# A nanobody against the loops of a Methanosarcina protein

The site on this target, a low-complexity protein from Methanosarcina, is a stretch of loops where leucines and a valine lie among asparagines, threonines and charged residues. A binder has to cover the greasy side chains without stranding the polar groups between them. All structures and binding outcomes here are computer predictions, not measurements.

The target sequence, possibly one domain of the protein: MDKEKGCGMFTIKESNLNEGYFEGTNLKGLNLPGAELMEVNLEGTNLKGANLKGANLKGANLEGANLERADLSWAILRGANLEATNLIKANLKKANLKKADLFMANLEGANLKETHFLSFNQFSKVKTLYDAKLDEEFLTLLKGKYPCLFRSLEQQFLEHQNNLLL

The starting nanobody: QVQLQESGGGLVQPGGSLRLSCAASGRISRRDLTSWFRQAPGKEREFVAVAIWSGGKTFYADSVQGRFTVSRDDAKNTVYLQMNSLKPEDTAVYYCAILRFERGSKAYAYWGQGTQVTVSS

Co-folded model of the target and the binder:
């Protein structure tokens, strides 16, 4: 894995974790609101479109899981491992993300309104926040501190190429 | 390990009913979830129903809500899917699954081989 993280990252990890699944872990569309999943290992699980509204995922391992378009509103994700998780267009409204590990998480288009987190540093090493929905004050602070995370990955790549030419 | 065998599929007219059975062998816990998925030709496998036996809750896909019912017979180690008011859109291979979510363990699903349901006019 490329250890050069945050704004200006070039390397796209060619991994099938978000598109691939182990046969026994493909749970696309699973409707399981309020599920008790504290500290469960869901690494690499395909949960695309799942309903996990209000689920207790405290300390769960979701590394590399596919949660694209999943409903995680009100979910308890405190201390969860969300490294490299696909959260494209996921609903995280009012979710508790305190102490969650978001390293390389893809939050493109995610609904992050009213989420709970300890500090903006939790978002410093996500893959992208392009089109993510955030409360106005947090959006302003995050764009001020990590502006490249709000540009598309293509735009970030082009900006790096321009810097190399300067 | 858990092995699952579906039965009860077949050909039925629109508006008809079928009851699918899923016989399980091996160790099944009351904390395991039972679920049904289906796959129509040329489409991705989709969720149908899940039963959360602790607490007695069941959940369904919107497309089958009110028509399908999941039940379980613990004595026979068997899960059922009652399908009423069947439509041509319900034509698919139906798979039962045991979903295991244990604290500290890798989540896993045990799948059956599937049973064909055909609803034809």
């Amino acid at each position: 894995m490329d250890k050069e993280k945050g704004c200006g990252m070039f390397t796209i990890k060619e991994s099938n974790l978000n598109e691939g699944y182990f046969e026994g872990t493909n749970l696309k569309g699973l409707n399981l609101p309020g599920a008790e999943l504290m500290e469960v290992n869901l690494e690499g699980t395909n949960l695309k479109g799942a309903n996990l509204k209000g689920a207790n995922l405290k300390g769960a391992n979701l590394e590399g899981a596919n949660l694209e378009r999943a409903d995680l509103s009100w979910a308890i994700l405190r201390g969860a491992n969300l490294e490299a998780t696909n959260l494209i267009k996921a609903n995280l409204k009012k979710a508790n993300l305190k102490k969650a590990d978001l390293f390389m998480a893809n939050l493109e288009g995610a609904n992050l309104k009213e989420t709970h987190f300890l500090s903006f540093n939790q978002f410093s090493k996500v893959k992208t926040l392009y089109d993510a929905k955030l409360d106005e004050e947090f959006l302003t602070l995050l764009k001020g501190k990590y502006p490249c995370l709000f540009r598309s990955l293509e735009q970030q790549f082009l900006e790096h190429q321009n810097n190399l030419l300067l | 390990q858990v092995q699952l065998q579906e039965s009860g599929g077949g050909l039925v007219q629109p508006g008809g009913s079928l009851r699918l059975s899923c016989a399980a062998s091996g160790r099944i816990s009351r904390r395991d979830l039972t679920s049904w998925f289906r796959q129509a030709p040329g489409k991705e496998r989709e969720f149908v129903a899940v039963a959360i036996w602790s607490g007695g809750k069941t959940f369904y896909a919107d497309s089958v809500q009110g028509r399908f019912t999941v039940s379980r017979d613990d004595a026979k180690n068997t899960v059922y899917l009652q399908m009423n008011s069947l439509k041509p859109e319900d034509t698919a291979v139906y798979y039962c699954a045991i979903l295991r979510f244990e604290r500290g363990s890798k989540a896993y699903a045990y799948w059956g081989q599937g049973t064909q349901v055909t609803v034809s006019s």

Numbering runs sequentially along each chain, not by an antibody scheme. Each round mutates the reference, the best design so far.

## Round 1: L to P at position 99, F to W at 101, R to S at 103

Predicted binding deteriorates sharply after these CDR3 mutations, and no reliable pose emerges. In the reference, L99 rests on target L27 and L30, F101 lies against target L27, L37, V40 and L42, and R103 forms a salt bridge with target E39. Proline constrains the backbone, tryptophan needs more room and serine has no charge, so any could be responsible.

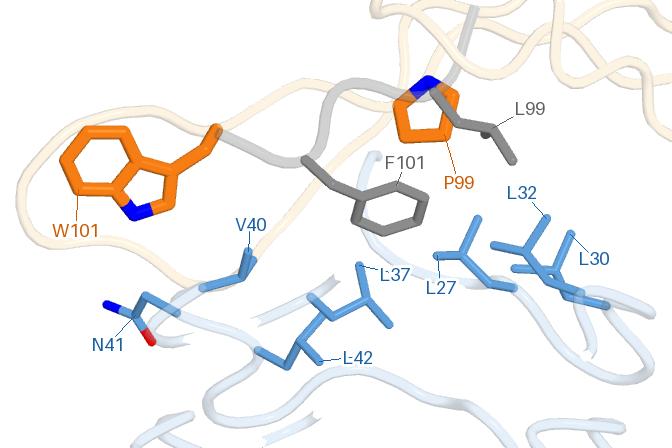
F to W at 101 and L to P at 99, laid onto the reference pose near target L27, L30 and L37, with old side chains gray, new ones orange and target residues blue. Dashes in these pictures mark polar contacts in a single prediction; the text follows the consensus of the predictions, so the two can differ.

## Round 2: G to T at position 104

This variant is predicted to bind more avidly and becomes the reference. G104 made a backbone hydrogen bond with target E39; T104 bonds to target N41 instead. Binder E102 gains a backbone bond to N41 as S105 loses one, and A107 gains one to target T25. Binder K106 trades its hydrogen bond to target E43 for packing. Replacing flexible glycine may settle CDR3 into a better arrangement.

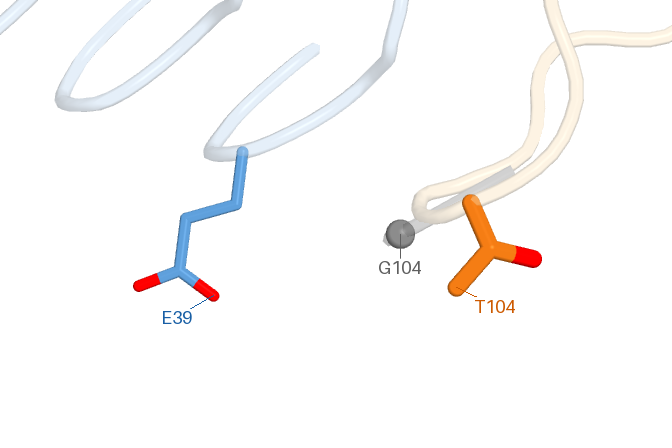
G to T at 104, with target E39.

## Round 3: F to H at position 59, E to R at 102, R to Y at 103

Predicted affinity is lower, and the pose shifts. H59 in CDR2 still meets target N31 and P33, and R102 keeps the backbone bond to target N41. Y103 lies against target E39 and V40 but cannot form the salt bridge. CDR3 picks up target Y21 and F22, while F101 leaves target L27 and A107 loses target T25. These losses plausibly outweigh the gains, though no mutation is isolated.

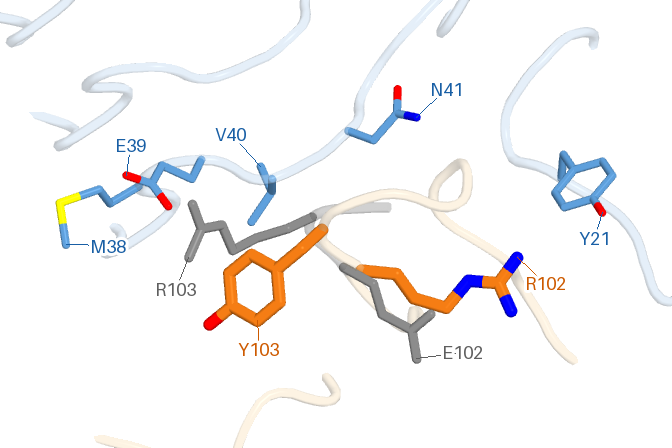
R to Y at 103 and E to R at 102 near target E39, V40 and N41, with the old binder laid onto the new pose.

## Round 4: L to F at position 33, F to V at 59, F to L at 101

Together these seem to hurt predicted binding badly, leaving no dependable pose. L33 in CDR1, which touched target L32, grows, while the rings on target P33 and the hydrophobic cluster around L37 give way to smaller groups. Everything stays nonpolar, so shape probably matters as well as greasiness.

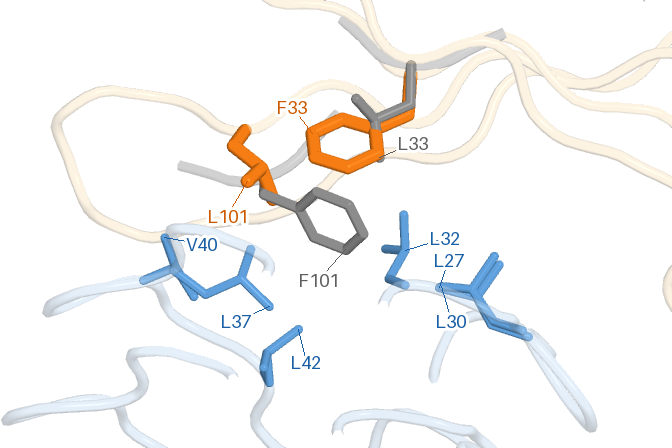
F to L at 101 and L to F at 33, laid onto the reference pose near target L27, L32 and L37.

## Round 5: Y to Q at position 108

Modelled binding improves after this CDR3 mutation, and it is carried forward. An aromatic ring becomes a flexible amide, but both only graze target T25, so the contacts do not explain the gain.

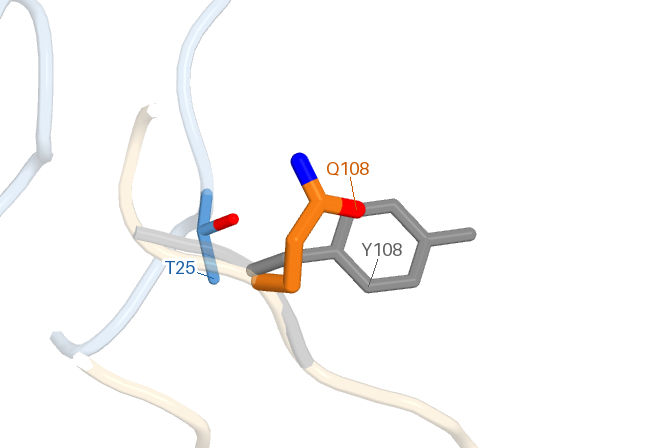
Y to Q at 108, with target T25.

## Round 6: F to L at position 101, S to A at 105, K to P at 106

This variant is expected to bind far less avidly, and its pose is uncertain. S105 only brushed target N41, but F101 covered the hydrophobic cluster and K106 lay against target E43. Losing the ring, losing the charge or kinking the loop with proline could each contribute.

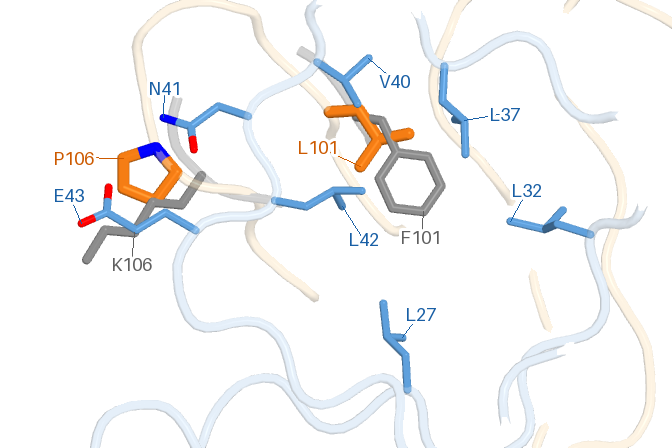
F to L at 101 and K to P at 106, with target L27, L37, L42 and E43.

## Round 7: A to F at position 107

Expected affinity is much lower. F107 keeps alanine's backbone bond to target N41 and adds packing on target T25, L27 and L42, while binder W111 bonds to the backbone of target G24. But the hydrogen bond to T25 goes, and binder F101 loses L27. The new ring appears to compete for space that F101 uses better.

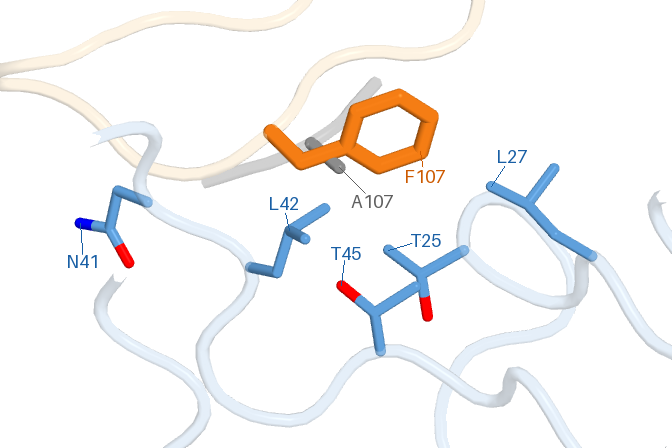
A to F at 107, with target T25, L27 and L42.

## Round 8: G to Q at position 55

This CDR2 mutation seems to do little for predicted binding, so glycine stays. G55 had no stable contact, whereas Q55 lies against target E36 and hydrogen-bonds to its backbone; binder V50 also meets target L30. A polar contact at the rim may only repay the cost of shedding water.

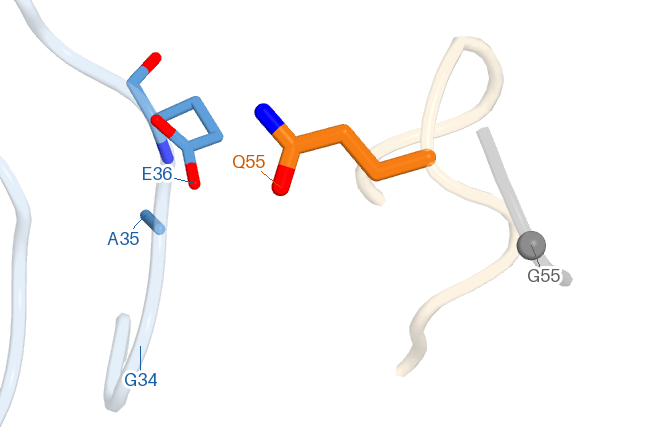
G to Q at 55, with target G34, A35 and E36.

## Round 9: L to F at position 99

Computed binding deteriorates greatly. Phenylalanine touches target L27 and L30 as leucine did, and framework F37 gains L30. However, framework F47 loses target G29, and framework Y60 loses its backbone bond to target N31. The larger ring may push this target loop out of place against the framework.

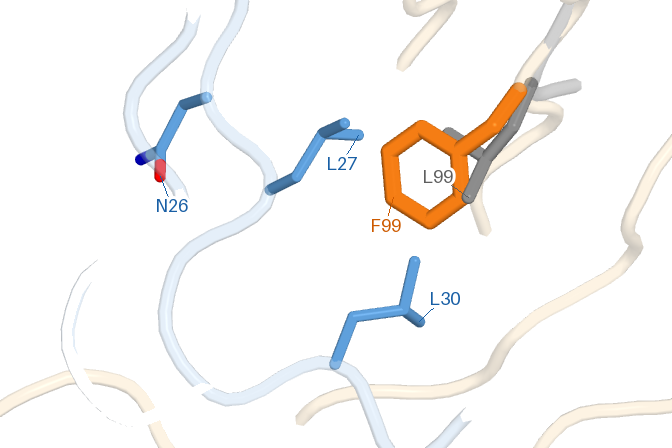
L to F at 99, with target N26, L27 and L30.

## Round 10: L to N at position 99

The asparagine variant is predicted to bind far less avidly, and has no convincing pose. Although near leucine in size, asparagine would put an amide against target L27 and L30, whose side chains offer no hydrogen bonds. The position seems to need a nonpolar group.

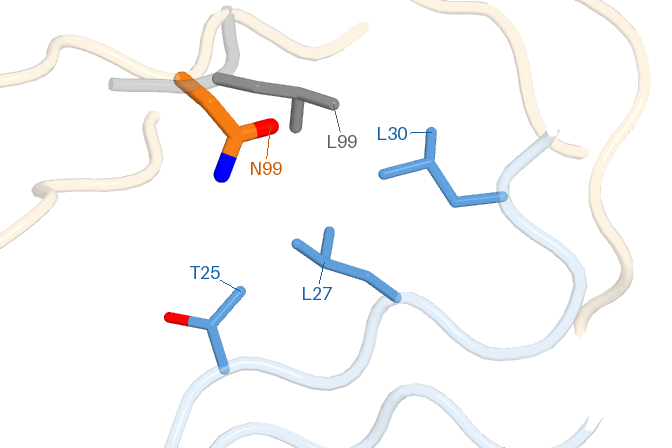
L to N at 99, laid onto the reference pose near target T25, L27 and L30.

## Round 11: I to V at position 52, F to P at 59, K to D at 106

Predicted affinity is much lower, with no trustworthy pose. The CDR2 mutations shrink the side chains that covered target L32 (I52) and target N31 and P33 (F59), while D106 would bring negative charge near target E43. Poorer packing and repulsion are both plausible.

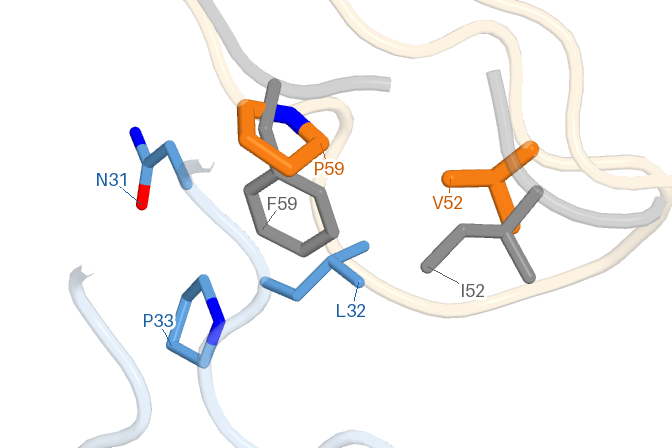
F to P at 59 and I to V at 52, laid onto the reference pose near target N31, L32 and P33.

## Round 12: F to V at position 59, F to Y at 101, R to Q at 103

This combination seems to hurt modelled binding severely, and the pose is unresolved. Valine offers target P33 less surface, tyrosine brings a hydroxyl toward the hydrophobic cluster, and glutamine cannot form a salt bridge with target E39. Their effects cannot be separated.

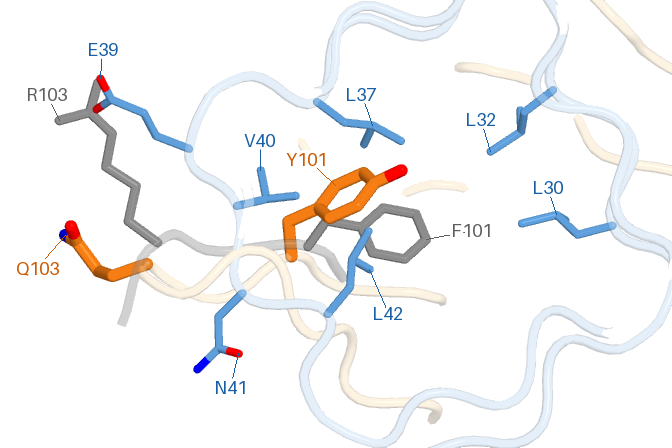
F to Y at 101 and R to Q at 103, laid onto the reference pose near target L37, E39, V40 and L42.

## Round 13: A to Y at position 107

Predicted binding deteriorates steeply, without a reliable pose. Alanine bonded to target T25 and N41 through its backbone. That close approach apparently leaves little room for a ring, consistent with the phenylalanine result.

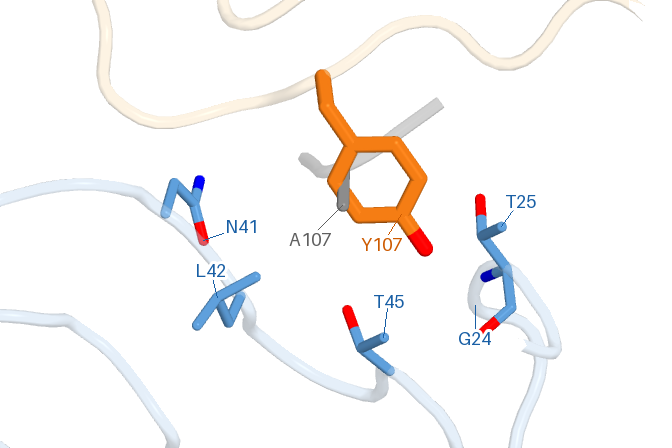
A to Y at 107, laid onto the reference pose near target T25, N41 and L42.

## Round 14: L to P at position 99

With proline alone, the nanobody is expected to bind far less avidly, and no firm pose appears. Proline lacks leucine's reach toward target L27 and L30, and may distort the base of CDR3. It could account for round 1, though that does not clear the other mutations there.

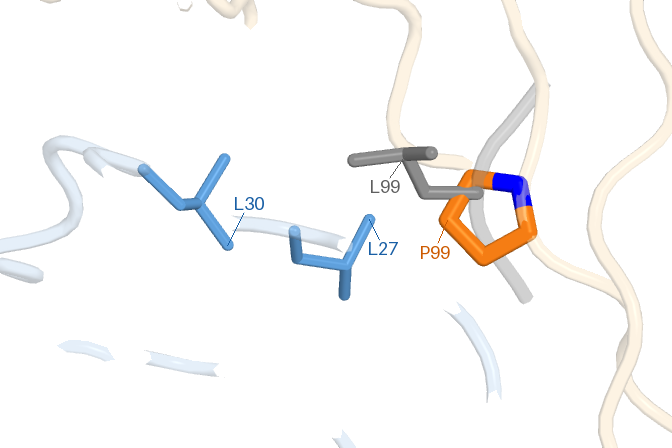
L to P at 99, laid onto the reference pose near target L27 and L30.

## Round 15: T to Q at position 104

Expected affinity is similar, and threonine stays. Both residues bond to target N41 through the backbone, which suggests that having a side chain here matters more than which of these it is.

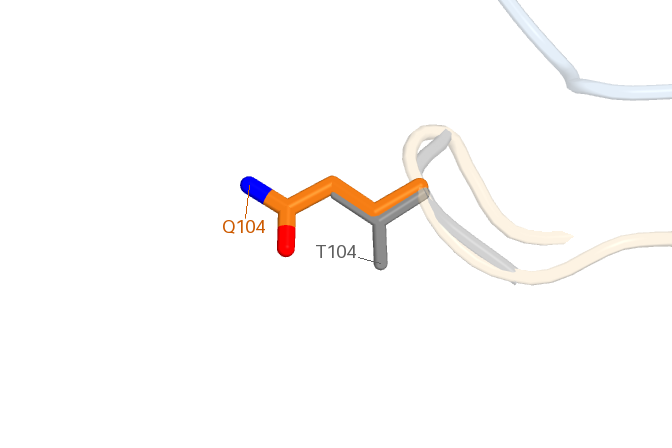
T to Q at 104, with no target residue close enough to draw.

## Round 16: S to T at position 105

The mutation seems to leave predicted binding about the same and is not kept. Both residues merely skim target N41, so the extra methyl probably has little to engage.

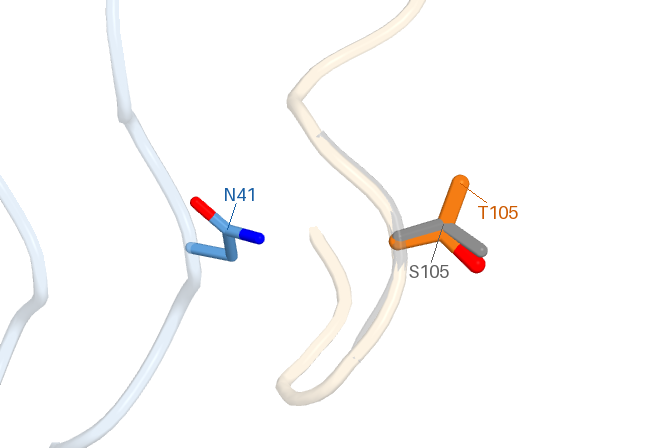
S to T at 105, with target N41.

## Round 17: I to T at position 28, L to I at 99, S to A at 105

Modelled binding improves, and all three mutations are kept. Binder position 28 in CDR1 has no lasting contact before or after, and position 105 still only brushes target N41. I99 holds target L27 but releases L30, while binder F101 gains target L32. Isoleucine's branching may let the hydrophobic surfaces nest better, but the credit cannot be assigned.

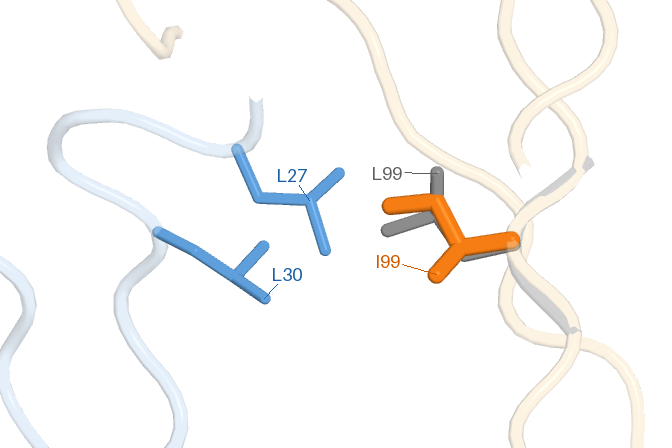
L to I at 99, with target L27 and L30.

## What the target wants from a binder

The best design comes from round 17 and carries T28, I99, T104, A105 and Q108. It is predicted to bind far better than the start, with a confidently modelled interface.

The final sequence: QVQLQESGGGLVQPGGSLRLSCAASGRTSRRDLTSWFRQAPGKEREFVAVAIWSGGKTFYADSVQGRFTVSRDDAKNTVYLQMNSLKPEDTAVYYCAIIRFERTAKAQAYWGQGTQVTVSS

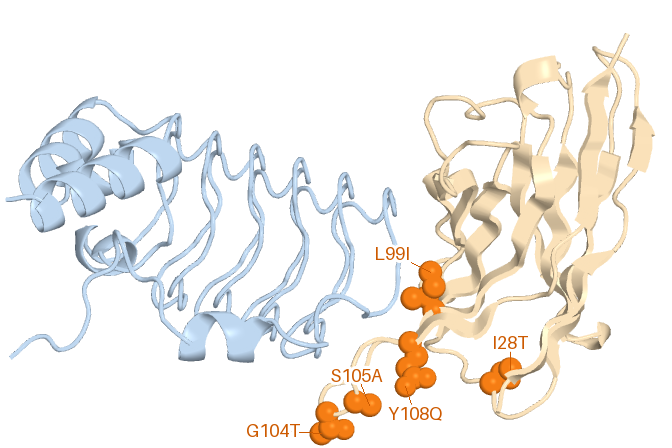
The final complex, target pale blue and binder pale orange, with side chains that differ from the start as orange spheres.

The predictions favor a closely fitted hydrophobic center. Binder F101 covers target L27, L32, L37, V40 and L42, and position 99 suits leucine or isoleucine against L27. Nonpolar binder residues L33, V50 and I52 surround target L32, while aromatic F47 and F59 cover the stretch from target G29 to P33.

Around this center, the favored designs use backbone hydrogen bonds, from binder E102, T104 and A107 to target N41, from A107 to target T25, and from Y60 to target N31. Position 104 does better with threonine or glutamine than glycine, and 107 with alanine than a ring. Binder R103 and E44 pair with the opposite charges of target E39 and K28, and binder K106 rests on target E43. At the edge, glutamine is preferred to tyrosine at 108, while 55 and 105 tolerate the changes tried singly.

The predictions argue against proline, asparagine or phenylalanine at 99 and aromatics at 107. Variants altering F59, F101, R103 or K106 also fare worse, but always alongside other mutations, so keeping those residues is a precaution.